Nanobody design against a Bacillales DNA-binding protein

The target is a DNA-binding protein from Bacillales, possibly a single domain of it. The site is a mostly helical surface that includes a short loop.

Target sequence: MQKLNLQFIKTRRIQLDKTLQETAECLGMKNASTYMKYENGIYAFKADHLPLLARTLNCMITDFFTSDVAETAI

Starting nanobody (VHH): QVQLQESGGGLVQAGGSLTLSCAVSGLTSSILRMGWFRQAPGKEREFVAAIGWTSGRTYYTDSVKGRFTISRDNAKNTVFLQMNSLKPEDTAVYYCAALLSDSVGRGFEPEDYAYWGQGTQVTVSS

A model of the two together, with the target as the first chain:
Amino acid sequence: MQKLNLQFIKTRRIQLDKTLQETAECLGMKNASTYMKYENGIYAFKADHLPLLARTLNCMITDFFTSDVAETAI
Amino acid sequence: QVQLQESGGGLVQAGGSLTLSCAVSGLTSSILRMGWFRQAPGKEREFVAAIGWTSGRTYYTDSVKGRFTISRDNAKNTVFLQMNSLKPEDTAVYYCAALLSDSVGRGFEPEDYAYWGQGTQVTVSS
């Protein structure tokens, strides 16, 4: 199962000089605090968010999915 | 911790020019934008200009467009505000401020900025 790479999303937003509020508005969210909860993993992004987010962050939807194969050491 | 130190303020005649500097130190990796605000006597602190820390994208309030230029030295952690064609209404204390990457504001209000310098006085005589 591929997981959404929240660190990539955050890093890309910052590289593009986008505030939490600007990004929230692009996704049709009223408040920056709502988007921040998605970006921090408190809320799970919905499938409907991803096309808008990719356009907002000038990247491909597939860029959000990296294999999270890092294992916790015993 | 981000530390900000303004310099370059002073007295100048209307039509003159002045360059403000803001030295930035500390944990700069958390900065999204650097901004300049000003506060005239009896008024609230207002947005003047901002520059994206990484992107270099610039923002200006309407009253300073074409007269003021914000810039950043890529080799140094210093932000500049070049002020040309100064008017008496530009008289204020000018503050540099840091907008962090986790700010919930749009970056145009003082409340959006986490770190502030002490301010430098700019006085424009007629």

Numbering is sequential along each chain, not by an antibody scheme. All structures and effects on binding are a prediction model's guesses, presumably sensible but never measured.

The first candidate changes binder glycine 52 to arginine and arginine 57 to tyrosine, both in CDR2, and is predicted to destabilize the complex. Neither it nor the starting design docks reliably, so contacts offer no explanation.

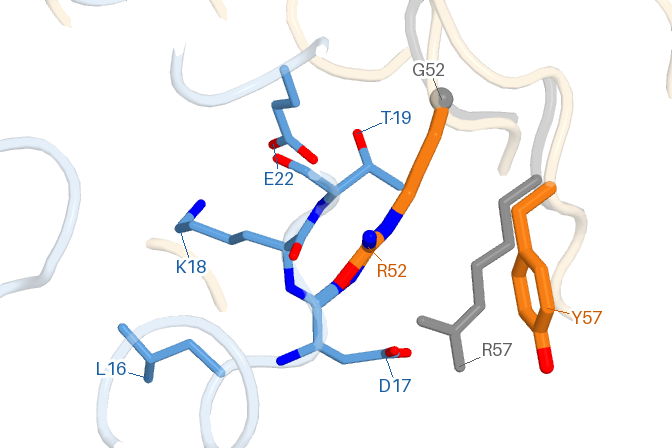
Glycine 52 to arginine and arginine 57 to tyrosine (old gray, new orange), with the old binder overlaid on the new pose near target Asp17, Lys18 and Glu22 (blue). These views use one predicted model apiece and draw its polar contacts as dashes; the description keeps to bonds found in a majority of the models.

Glycine 52 to arginine alone is also predicted to be destabilizing relative to the start. The placement stays uncertain, but this arginine is unfavorable even without the tyrosine.

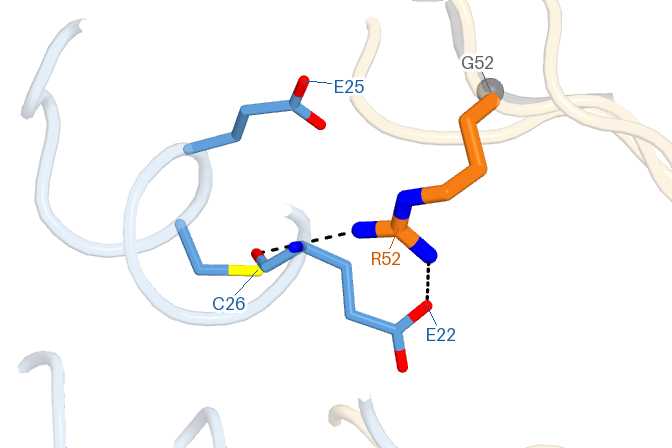
Glycine 52 to arginine near target Glu22, Glu25 and Cys26, with the old binder overlaid on the new pose.

Pairing glycine 52 to asparagine with serine 103 to valine, in CDR3, is predicted to destabilize the complex. There is still no dependable pose to interpret, and the starting design stays.

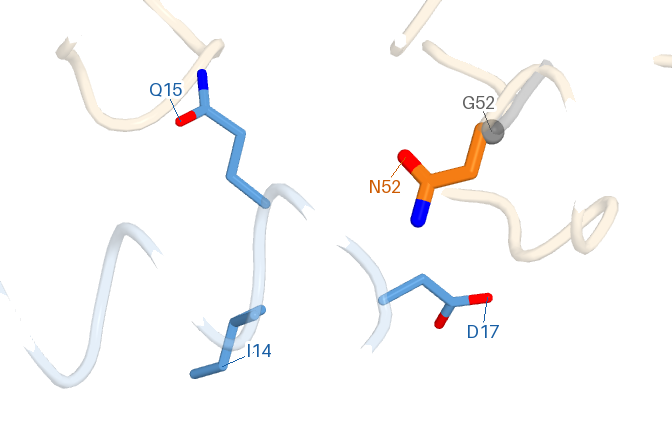
Glycine 52 to asparagine near target Ile14, Gln15 and Asp17, with the old binder overlaid on the new pose.

Methionine 34 to isoleucine in CDR1, with serine 101 to threonine in CDR3, is predicted to stabilize the complex greatly. A defined pose appears, in which binder Thr101 rests against target Ile14 and hydrogen-bonds through its backbone to target Arg13. Binder Ile34 makes no consistent target contact. Threonine's extra methyl may suit the hydrophobic Ile14, and Ile34 may support CDR1 from within, but their contributions cannot be separated. Both carry forward in the best design so far.

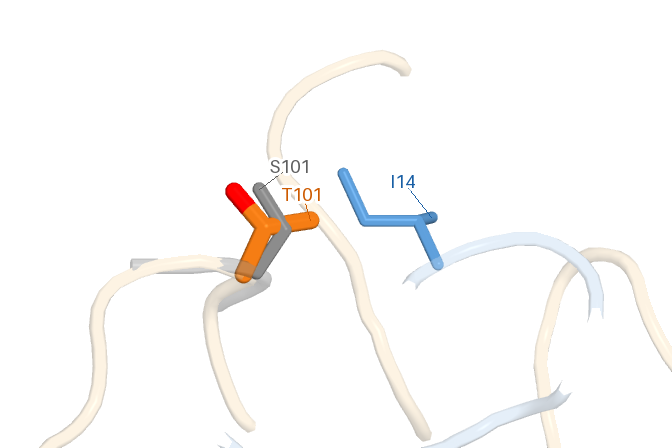
Serine 101 to threonine beside target Ile14.

Changing that threonine 101 to phenylalanine brings a large predicted destabilization. The pose that held Thr101 against target Arg13 and Ile14 becomes uncertain, perhaps because the ring is too bulky.

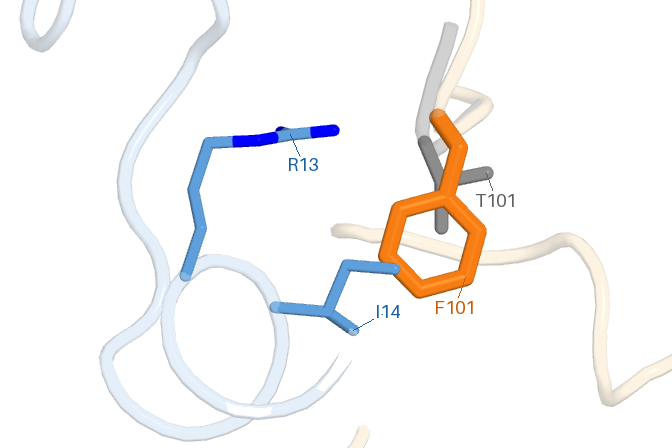
Threonine 101 to phenylalanine, overlaid on the earlier pose beside target Arg13 and Ile14.

Glycine 52 to tyrosine is predicted to destabilize the complex strongly. The glycine only grazes target Asp17, yet with tyrosine the binder has no reliable placement. Every candidate replacing this glycine has fared worse, suggesting little room for a side chain.

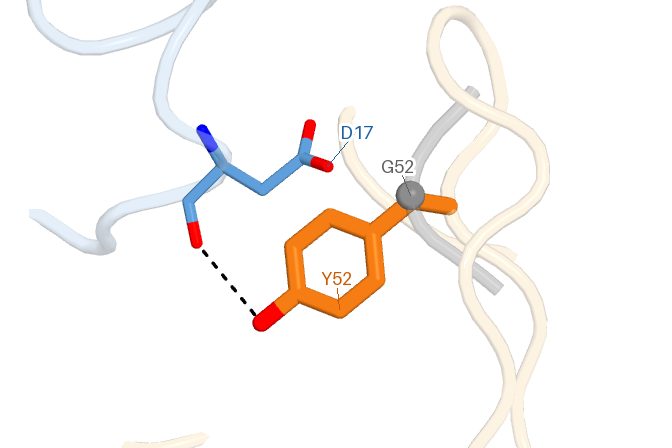
Glycine 52 to tyrosine near target Asp17.

In CDR1, leucine 32 to isoleucine is predicted to destabilize the complex. Leucine lies against target Ile14, Asp17 and Thr19, whereas isoleucine meets Asp17 and Lys18. Binder Ser55 gains a hydrogen bond to target Asp17, but binder Tyr59 loses its packing there. Branching nearer the backbone probably fits this surface less well.

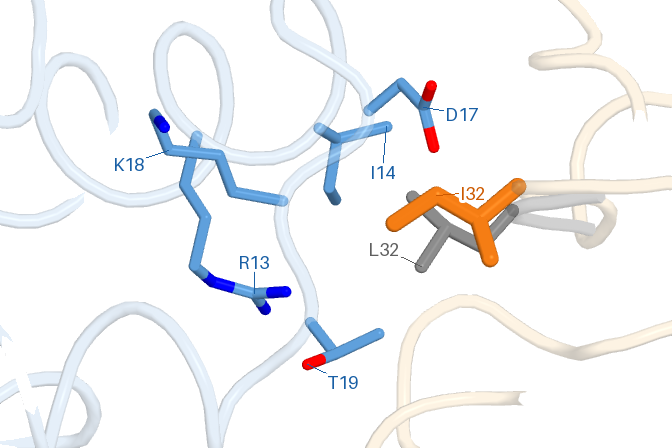
Leucine 32 to isoleucine among target Ile14, Asp17, Lys18 and Thr19.

In CDR2, arginine 57 to lysine is predicted to stabilize the complex. The arginine sits near the positive charge of target Lys18, while the lysine just brushes target Asp17. Both side chains are positive, so the gain may come from repositioning the charge and easing repulsion. Lys57 joins the best design so far.

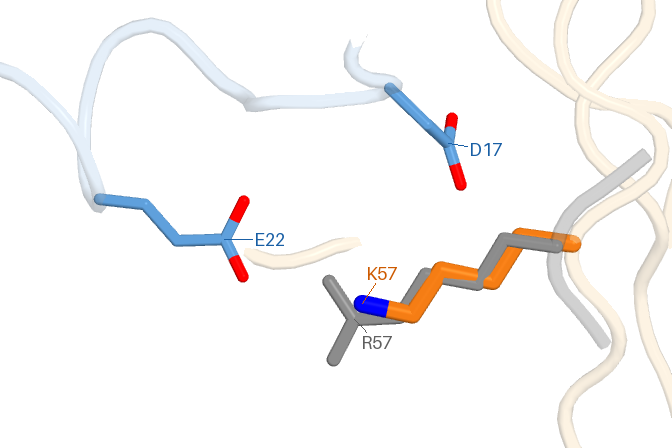
Arginine 57 to lysine with target Asp17 and Glu22.

The next candidate combines leucine 32 to glutamine with arginine 106 to lysine in CDR3, and the predicted destabilization is large. Binder Lys106 keeps the arginine's packing against target Gln21 and its salt bridge to Glu25. Binder Gln32 trades leucine's packing for hydrogen bonds to target Asp17 and the backbone of Lys18. Lost hydrophobic contact is a plausible cause, though neither change is tested alone.

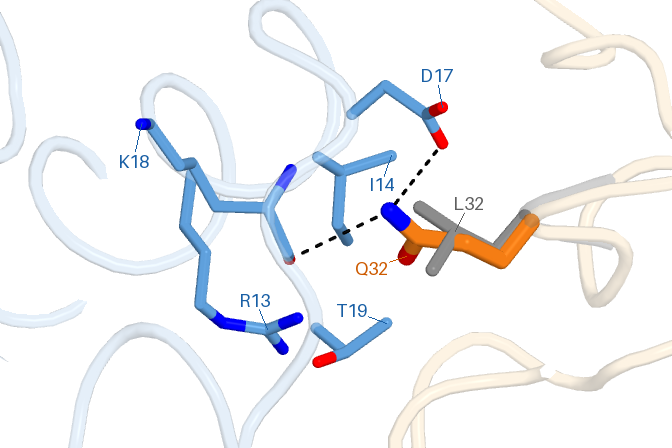
Leucine 32 to glutamine among target Ile14, Asp17, Lys18 and Thr19.

Arginine 33 to tyrosine, in CDR1, is predicted to destabilize the complex severely. The arginine lies along target Asp17, hydrogen-bonds to its backbone, and forms salt bridges with Asp17 and Glu22. With tyrosine no clear pose emerges, probably because a neutral ring cannot replace the charge linking these acids.

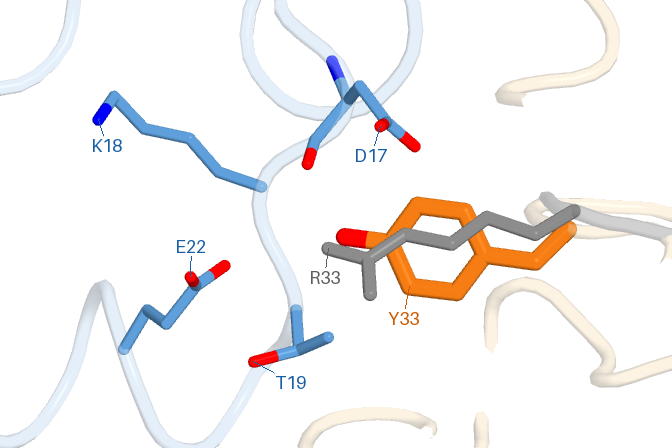
Arginine 33 to tyrosine, overlaid on the earlier pose near target Asp17, Lys18, Thr19 and Glu22.

Leucine 32 to methionine is predicted to be destabilizing. Methionine keeps leucine's contacts with target Ile14, Asp17 and Thr19 and adds Lys18, but binder Arg33 loses its salt bridge to target Glu22. The added packing seems not to repay that loss next door.

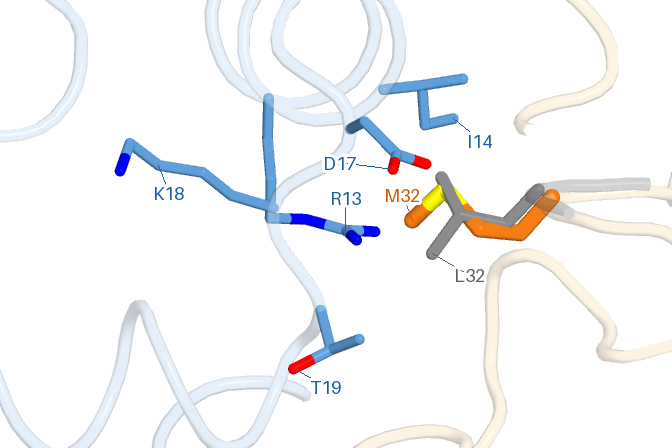
Leucine 32 to methionine among target Ile14, Asp17, Lys18 and Thr19.

For glycine 105 to lysine, in CDR3, the prediction is a much less stable complex. Glycine lightly touches target Thr19 and Gln21, and with lysine the docking becomes uncertain. The loop may need glycine's small size or backbone freedom.

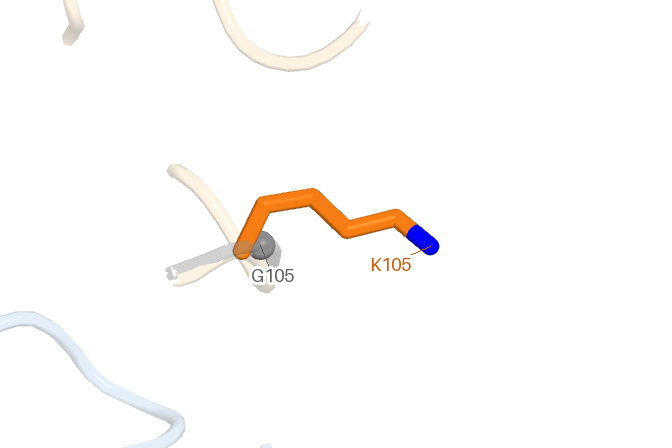
Glycine 105 to lysine, with no target residue near enough to draw.

Serine 55 to histidine, in CDR2, is predicted to destabilize the complex. Serine skims target Gln15 and Asp17. Histidine presses against Asp17, and the backbones of binder His55 and Gly56 hydrogen-bond to it. However, binder Arg33 loses its packing and salt bridge with that aspartate, and binder Tyr59 loses its hydrogen bond to it. The new partners appear to displace more valuable ones.

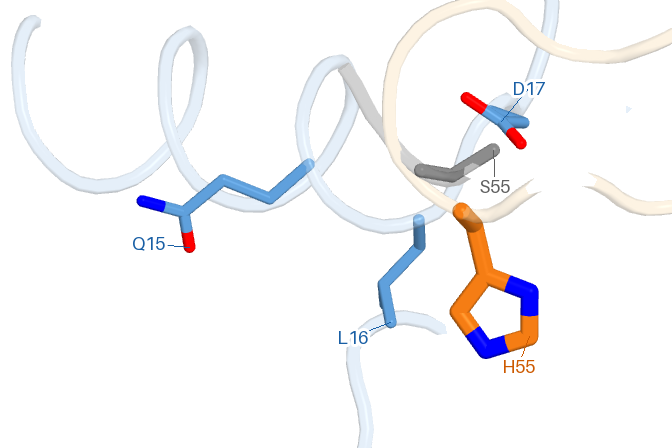
Serine 55 to histidine beside target Gln15, Leu16 and Asp17.

Together, valine 104 to isoleucine and glycine 105 to histidine in CDR3 are predicted to destabilize the complex greatly. Position 104 still meets target Ala32, and position 105 still grazes target Thr19 and Gln21, so the contacts do not explain it. A need for glycine at 105 would fit both this candidate and the lysine tried there.

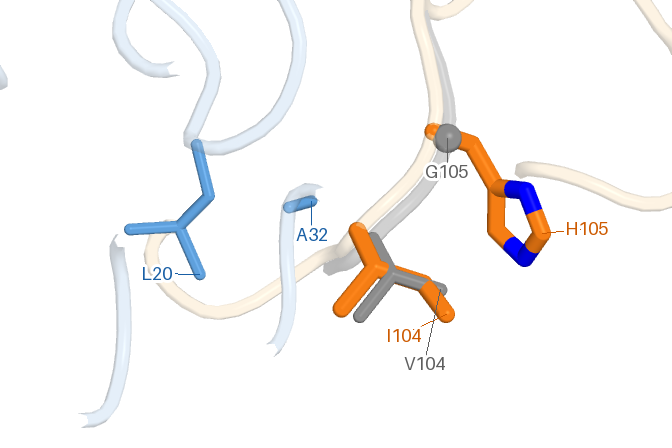
Valine 104 to isoleucine and glycine 105 to histidine near target Leu20 and Ala32.

Valine 104 to tyrosine is predicted to stabilize the complex. Valine reaches only target Ala32, while tyrosine spreads across target Leu20, Ala32, Ser33 and Met36. Its broad ring likely buries more of this largely nonpolar patch. Tyr104 is kept in the best design so far.

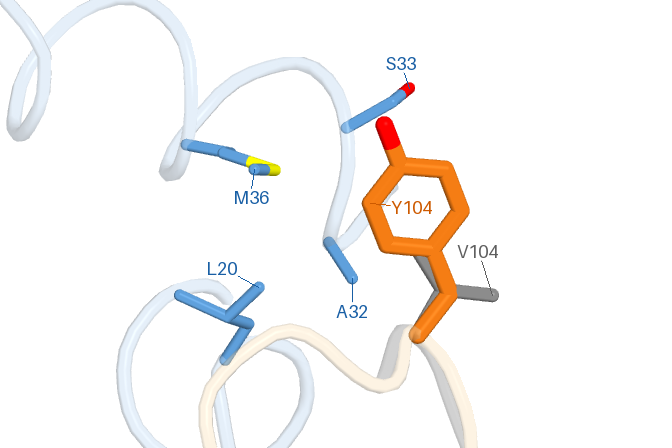
Valine 104 to tyrosine with target Leu20, Ala32, Ser33 and Met36.

Leucine 99 to phenylalanine, in CDR3, leaves predicted stability essentially unchanged. A glancing contact with target Thr19 becomes fuller packing without evident benefit, so the leucine stays.

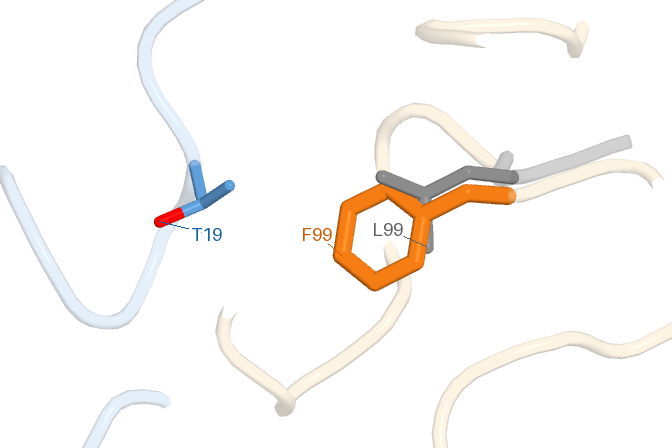
Leucine 99 to phenylalanine beside target Thr19.

The best design overall carries methionine 34 to isoleucine, arginine 57 to lysine, serine 101 to threonine and valine 104 to tyrosine. Its complex is predicted to be far more stable than the starting one, with a confidently modelled interface.

Final sequence: QVQLQESGGGLVQAGGSLTLSCAVSGLTSSILRIGWFRQAPGKEREFVAAIGWTSGKTYYTDSVKGRFTISRDNAKNTVFLQMNSLKPEDTAVYYCAALLTDSYGRGFEPEDYAYWGQGTQVTVSS

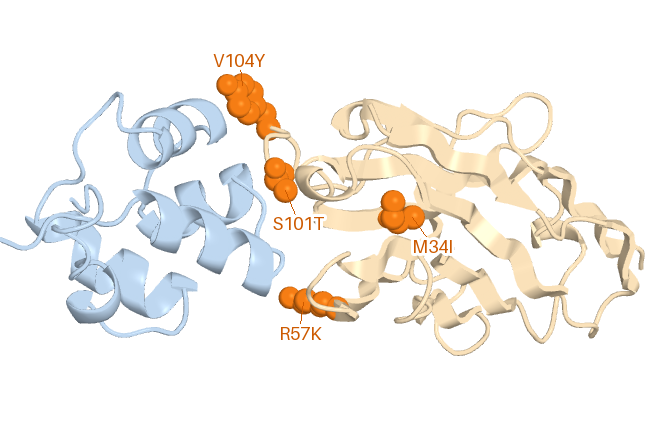
The whole final complex, with the target pale blue, the binder pale orange and side chains that differ from the start as orange spheres.

The predictions favor a binder that meets target Asp17 and Glu22 with a positive arginine at 33, supported by binder Tyr59 hydrogen-bonding to Asp17. Around this polar center they favor leucine at 32 against target Ile14, Asp17 and Thr19, a compact threonine at 101 by target Arg13 and Ile14, and an aromatic tyrosine at 104 over the patch around target Leu20 and Met36. Binder Arg106 supplies a positive partner for target Glu25, and lysine is preferred to arginine at binder position 57.

They argue against replacing binder Gly52 or Gly105, putting a large ring at 101, or exchanging Leu32 even for similar hydrophobic residues. They also disfavor new contacts that come at the cost of binder Arg33's salt bridges.